Q: A methionine stands out from a helix of the target, right beside a tyrosine. The protein is a MobA-like NTP transferase domain-containing protein from Cytophagia, or possibly one domain of it.

Target: MNVSIIILAAGASSRMGAPKQLLLIDGKTLIKRICETAMDTTCYPIVTVLGANRNLIRQETERMPITIIDNPQWEKGMSSSIKMGLAGAYMTEKEIEAAIFLTVDMPYVNAELINKMIEKAKSDDNIEVVACKYDNQIGIPVLFKRSLFTDLLELTGDEGAKKVVMKNKDKTALIDFPEGKLDLDTIDEYRNFVSNYNSN

Starting minibinder, 85 residues: MTEEERKSLQNAFIDFAASFMVYLVTAGEEVTEDDAMGELEELIAHLKKASPEEQKEIIKKLRELVKDKPDFLGLPDYVEEELKK

Computed backbone of the complex, before any changes:
Amino acid sequence: MNVSIIILAAGASSRMGAPKQLLLIDGKTLIKRICETAMDTTCYPIVTVLGANRNLIRQETERMPITIIDNPQWEKGMSSSIKMGLAGAYMTEKEIEAAIFLTVDMPYVNAELINKMIEKAKSDDNIEVVACKYDNQIGIPVLFKRSLFTDLLELTGDEGAKKVVMKNKDKTALIDFPEGKLDLDTIDEYRNFVSNYNSN
Amino acid sequence: MTEEERKSLQNAFIDFAASFMVYLVTAGEEVTEDDAMGELEELIAHLKKASPEEQKEIIKKLRELVKDKPDFLGLPDYVEEELKK
């Protein structure tokens, strides 16, 4: 199965007060970590959508074999970043059969989870979406099969991938990912994560 | 995927790419001229990977979108020439 990864990294991190993409875990930026996680899979292309602080963030990925897509409309909502990422993936590889959307702020996302999502999508032709379940929520990481790409391209404004998931609940498989409840939205959440991570 | 679904995806993609190029040049003060040109050049570089048929359809869509925008009637020709480089 030809699967692309699309890393959504265009936001300004307004609740963090600093570019979240550049925060460090064990000496690596969040953007570099998630890109390296994607590179540990067989997925191609690996697309990273930038917006806010894009010139600064781009430097972290400059030598990696990934596709960078700039979204100047990042302030208009998540839908624009999803569409730009999908467009970049399709222009690079037209034979993609699915796309997985990731963010930088979920430090426990790893290649094993991504591979599990791909295997779940392959297990049943009736599955069109594979979503992660955490903390009574369904969300990213999320896989969409090619049949849903036009639905993604029709998103507008603040709409995100969850709208397409909810529209297709009868074709959605869920993967338990309780670690997904941890996202790094505030400086305190980041500090707590780093403190625990270094404690071994 | 059916052939109808494949064509629908291709058409949605062509429409998105052409509409975004028009947005970049018509955004006024939402996007600076330097940023708009930089983004347009990057998009054109990606479109060079598209098939010749797709490139022609994008240019056709651009001409439709700018038909009533006299200040931007040159956009399709500019993009077409850049795609040839």

How do the two meet?

A: All the structures and outcomes here are computed, and none is measured. The binder's Phe13, Leu43, His46 and Leu47 gather around that methionine, target Met91, while its Leu9 and Phe13 lie against target Tyr90. The binder's second helix also faces a charged patch formed by the target's Arg54, Arg58 and Asp70.

Q: What happens on changing Glu39 to Arg in that second helix?

A: The design is predicted to bind far more tightly, and it becomes the parent for further mutations. Glu39 forms a salt bridge with target Arg54 but sits against the negative Asp70. Arginine pairs with Asp70, hydrogen-bonds to target Asn55 and lies along target Arg58 despite their like charge. The binder shifts, bringing its Phe16 onto target Ile69 and Met91. Turning repulsion at Asp70 into attraction probably drives the gain.

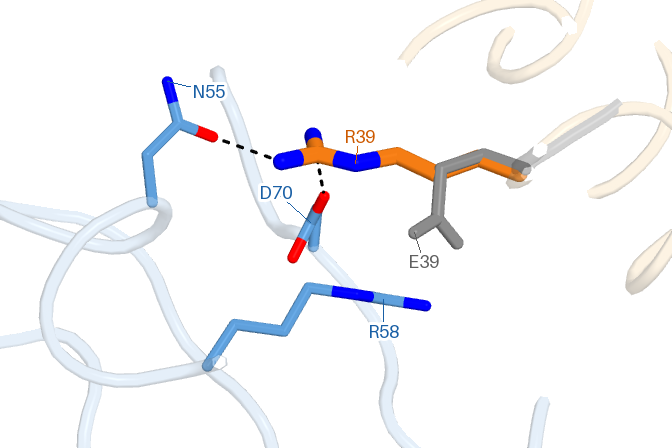
Glu39 to Arg, with the old side chain gray, the new one orange, and target Asn55, Arg58 and Asp70 blue. In every panel, a dashed line is a polar contact in that particular model; some don't hold up in repeat predictions, and the text doesn't count them.

Q: And Ala50 to Glu, in the loop after that helix?

A: It is expected to reduce affinity sharply. The alanine only grazes target Lys94, and with glutamate the binder cannot be placed reliably. A larger, charged group may not fit here, though the contacts do not settle the cause.

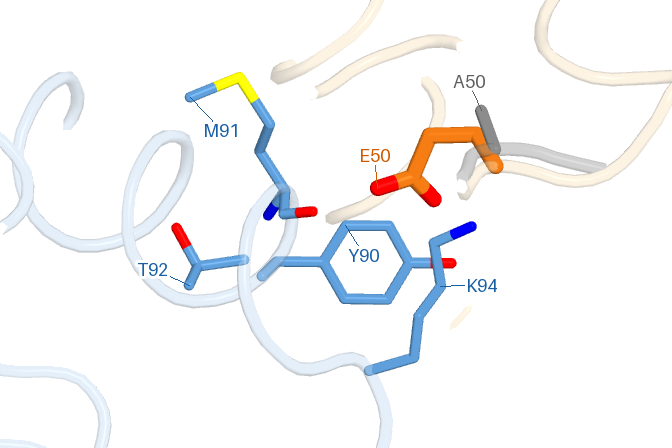
Ala50 to Glu, beside target Tyr90, Met91, Thr92 and Lys94.

Q: What about Met1 to Lys, at the binder's tip?

A: This design is predicted to bind much more weakly. Met1 rests against target Arg146, whereas the lysine variant has no dependable binding arrangement. Two positive side chains would plausibly repel there.

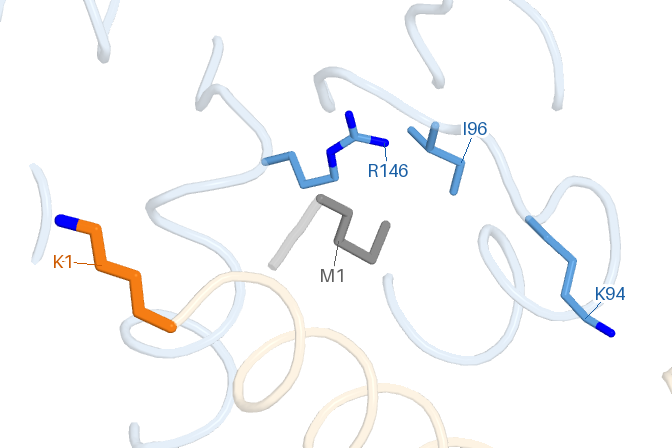
Met1 to Lys, near target Lys94, Ile96 and Arg146.

Q: How does Tyr23 to Arg fare in the first helix?

A: A large drop in affinity is expected. The tyrosine hydrogen-bonds to target Arg54 and leans on target Pro72. With arginine the placement becomes uncertain, perhaps because the ring is gone and a positive charge now faces Arg54.

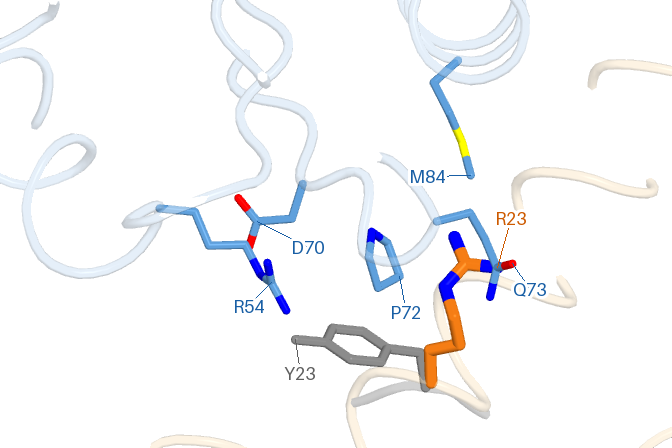
Tyr23 to Arg, with target Arg54, Asp70, Pro72, Gln73 and Met84.

Q: And Phe13 to His, in the same helix?

A: Binding is predicted to be far weaker. Phe13 covers target Tyr90 and Met91, and histidine yields no trustworthy complex. Its smaller, more polar ring probably suits this hydrophobic surface poorly.

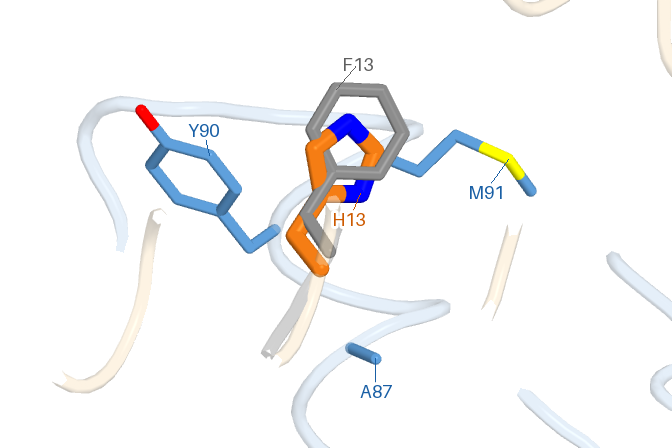
Phe13 to His, facing target Ala87, Tyr90 and Met91.

Q: What does the binder's Glu54 to Met do in the third helix?

A: It is expected to reduce affinity greatly. Glutamate accepts a hydrogen bond from target Tyr90 and forms a salt bridge with target Lys94. Methionine offers no comparable polar chemistry, which may be why the binder's position is left unresolved.

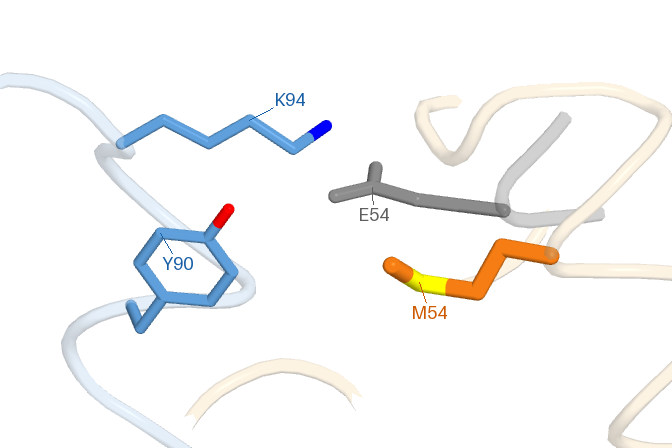
Binder Glu54 to Met, beside target Tyr90 and Lys94.

Q: What comes of Phe13 to Ile?

A: The design is predicted to bind much more weakly. The ring against target Tyr90 and Met91 is lost, and no clear binding mode emerges. Taken with histidine, this suggests the position needs a broad, flat face as well as hydrophobicity.

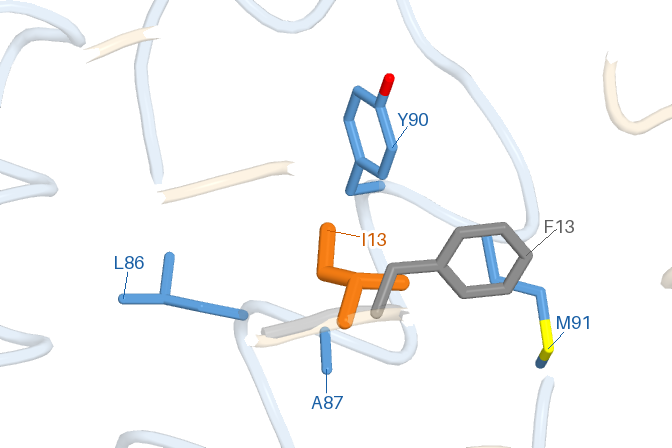
Phe13 to Ile, with target Leu86, Ala87, Tyr90 and Met91.

Q: One turn along, what about Phe16 to Ile?

A: That is also expected to reduce affinity steeply. Phe16 nestles among the target's Ile69, Met84, Ala87 and Met91, while the isoleucine variant cannot be positioned with confidence. A short side chain that branches beside the backbone may not reach across this patch.

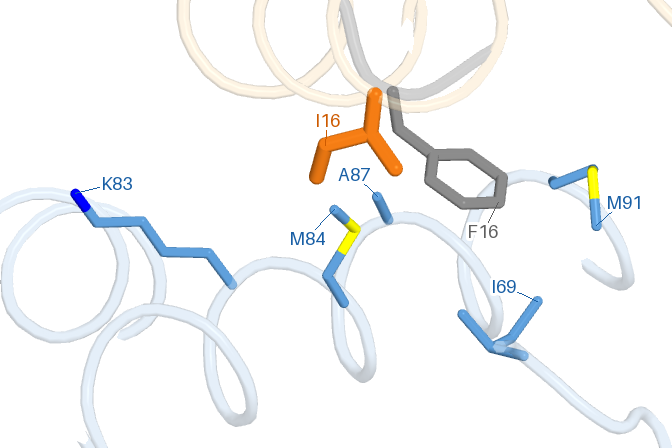
Phe16 to Ile, among target Ile69, Lys83, Met84, Ala87 and Met91.

Q: And Phe16 to Met?

A: Predicted affinity is about the same, so the parent keeps phenylalanine. Methionine touches the same target residues as the ring. Reach and a hydrophobic fit therefore seem to matter more here than aromaticity.

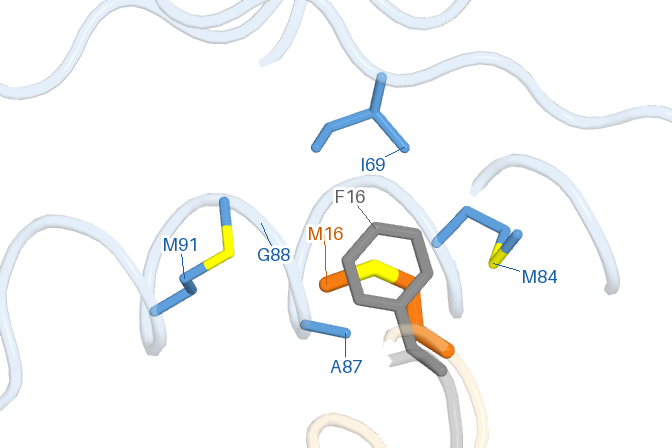
Phe16 to Met, among target Ile69, Met84, Ala87, Gly88 and Met91.

Q: In the loop after the first helix, what follows from Glu30 to His?

A: Far weaker binding is predicted. Glu30 makes a salt bridge with target Arg54 and a backbone hydrogen bond with target Asn55. The histidine design has no reliable placement, most likely because the negative charge is missing.

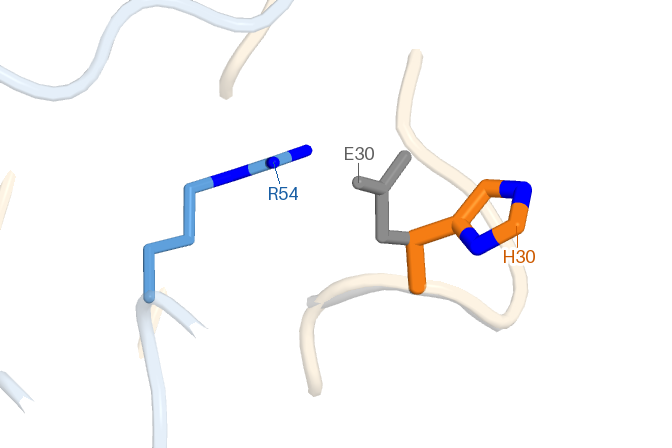
Glu30 to His, near target Arg54.

Q: What about its neighbour, Val31 to Met?

A: This mutation is expected to enhance affinity, and it joins Arg39 in the parent. Valine has no consistent contact with the target, while the longer methionine just brushes target Asn55. So light a touch does not really explain the gain.

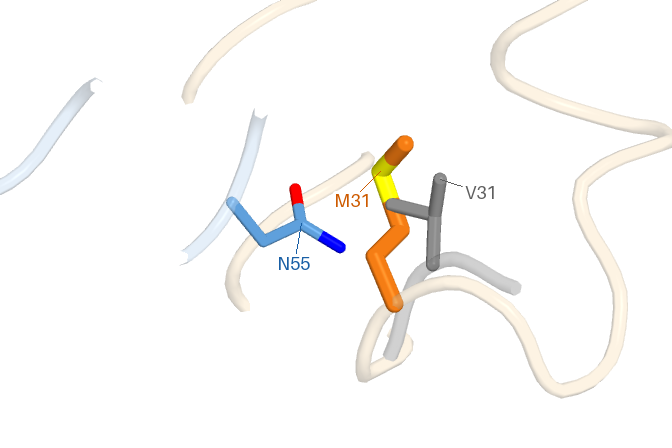
Val31 to Met, beside target Asn55.

Q: How does the binder's Glu54 to Arg compare with that parent?

A: It is predicted to bind far more weakly. The glutamate that links to target Tyr90 and Lys94 is gone, and the complex becomes uncertain. Arginine presumably adds repulsion from Lys94 to the loss of the salt bridge.

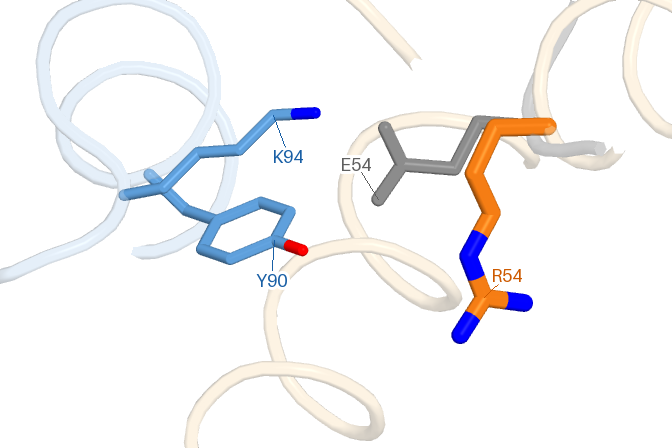
Binder Glu54 to Arg, with target Tyr90 and Lys94.

Q: And Phe20 to Gln, in the first helix?

A: The design is predicted to bind more tightly, so Gln20 is carried forward with Met31 and Arg39. In the parent, Phe20 presses against target Asp70, whereas glutamine only skims the target's Asp70, Pro72 and Met84. A polar amide may be an easier neighbour for that charged aspartate than a bulky hydrophobic ring.

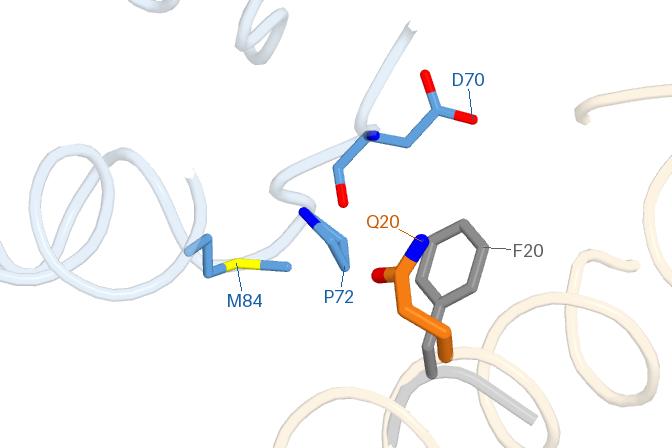
Phe20 to Gln, near target Asp70, Pro72 and Met84.

Q: What does Tyr23 to Arg do in this parent?

A: Again it is expected to reduce affinity greatly. Tyrosine's hydrogen bond to target Arg54 and its contacts with Asp70 and Pro72 give way to an arginine hydrogen-bonded to target Gln73. The binder shifts: its Phe16 leaves target Ile69 and Met91, and its Glu30 loses the salt bridge to Arg54. The new contacts apparently cannot repay those losses.

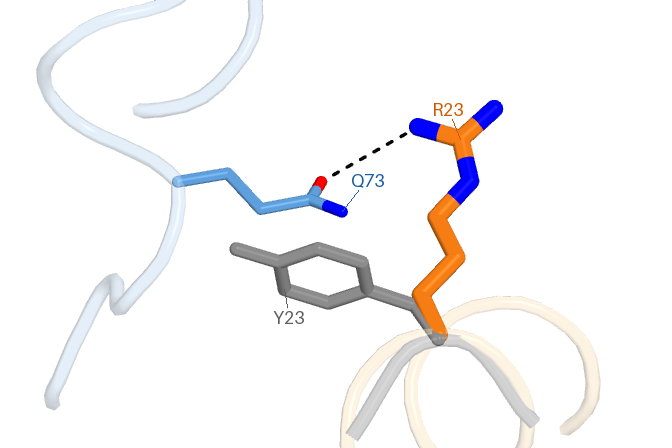
Tyr23 to Arg, with target Gln73.

Q: What about the binder's Glu54 to Gln?

A: Much weaker binding is predicted. Glutamine is similar in shape but neutral, and only faint contact replaces the bonds to target Tyr90 and Lys94. Farther away, binder Glu30 and Arg39 lose hydrogen bonds to target Asn55. This points to the charge itself as the important feature.

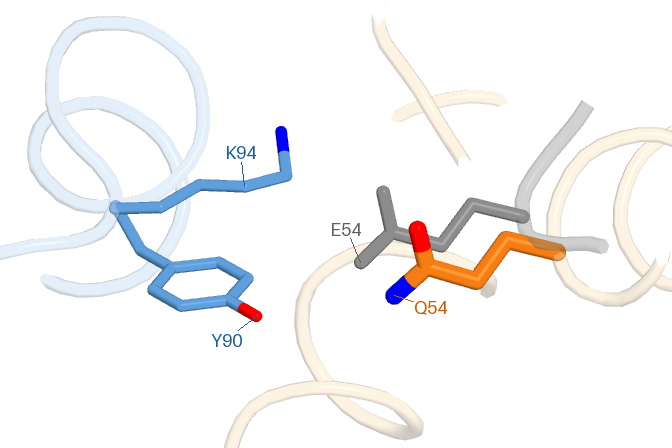
Binder Glu54 to Gln, beside target Tyr90 and Lys94.

Q: And Arg39 to Val?

A: Affinity is expected to fall a long way. Valine touches target Pro72, giving up the salt bridge to Asp70 and the hydrogen bond to Asn55. The binder moves, and its Phe16 trades target Ile69 and Met91 for Lys83, recalling the starting design with Glu39. Arginine thus appears to help position the whole interface.

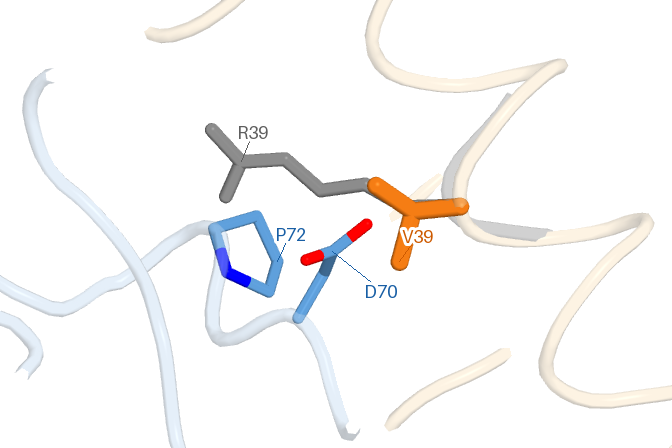
Arg39 to Val, near target Asp70 and Pro72.

Q: How does the binder's Glu54 to Ala fare?

A: This design is predicted to bind far more weakly. Alanine keeps no steady contact with target Tyr90 or Lys94, and binder Glu30 and Arg39 again lose hydrogen bonds to target Asn55. Methionine, arginine, glutamine and alanine all remove the negative charge, the likely common cause.

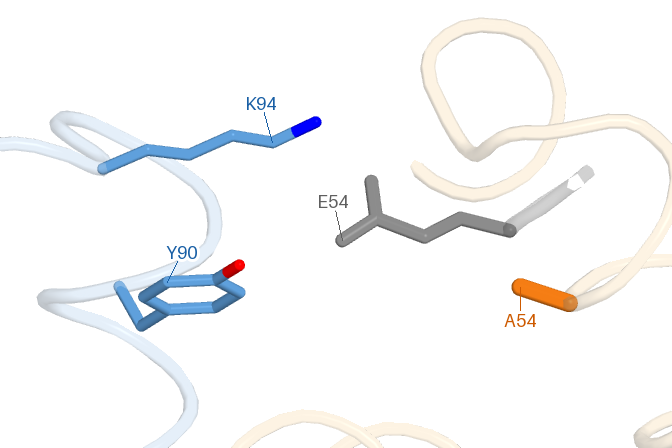
Binder Glu54 to Ala, with target Tyr90 and Lys94.

Q: What about Lys49 to Asp, in the second helix?

A: It is expected to leave affinity essentially unchanged, and the parent keeps lysine. Lys49 scarcely reaches target Lys94, and aspartate makes no lasting contact, so the position seems too peripheral for its charge to matter.

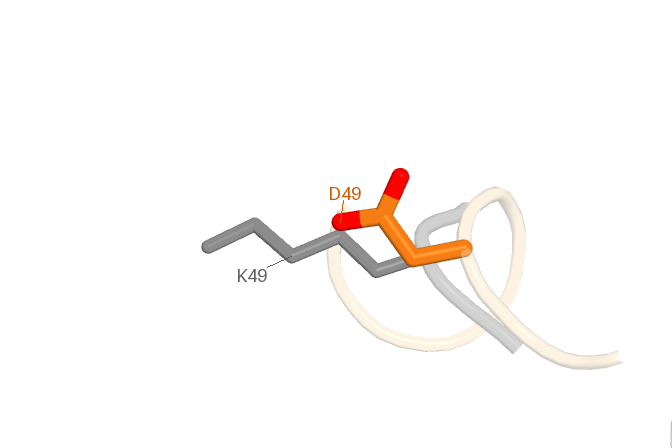
Lys49 to Asp, with no target residue close enough to be drawn.

Q: Which design comes out best overall?

A: The one combining Phe20 to Gln, Val31 to Met and Glu39 to Arg. It is predicted to bind far more tightly than the start, with a confidently modelled interface.

Its sequence: MTEEERKSLQNAFIDFAASQMVYLVTAGEEMTEDDAMGRLEELIAHLKKASPEEQKEIIKKLRELVKDKPDFLGLPDYVEEELKK

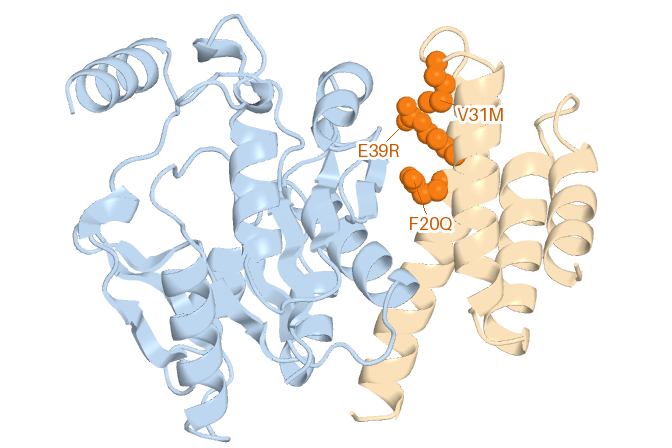
The whole final complex, with the target pale blue, the binder pale orange, and binder Gln20, Met31 and Arg39 as orange spheres.

Q: So what does this target want from a binder?

A: The predictions favor a hydrophobic centre flanked by matched charges. In the centre, binder position 13 does best with phenylalanine against target Tyr90 and Met91. Position 16 needs a nonpolar side chain with reach, phenylalanine or methionine, to span the target's Ile69, Met84, Ala87 and Met91.

On one flank they favor binder Arg39 paired with target Asp70 and Asn55, and binder Glu30 and Tyr23 engaging target Arg54. Nearby, glutamine is preferred to phenylalanine at binder position 20, and methionine to valine at 31. On the other flank, they favor binder Glu54 holding target Tyr90 and Lys94.

They argue against removing the binder's acids at 30 and 54 or its arginine at 39, and against isoleucine at 13 or 16, histidine at 13, positive side chains at 1 or 23, and glutamate at 50.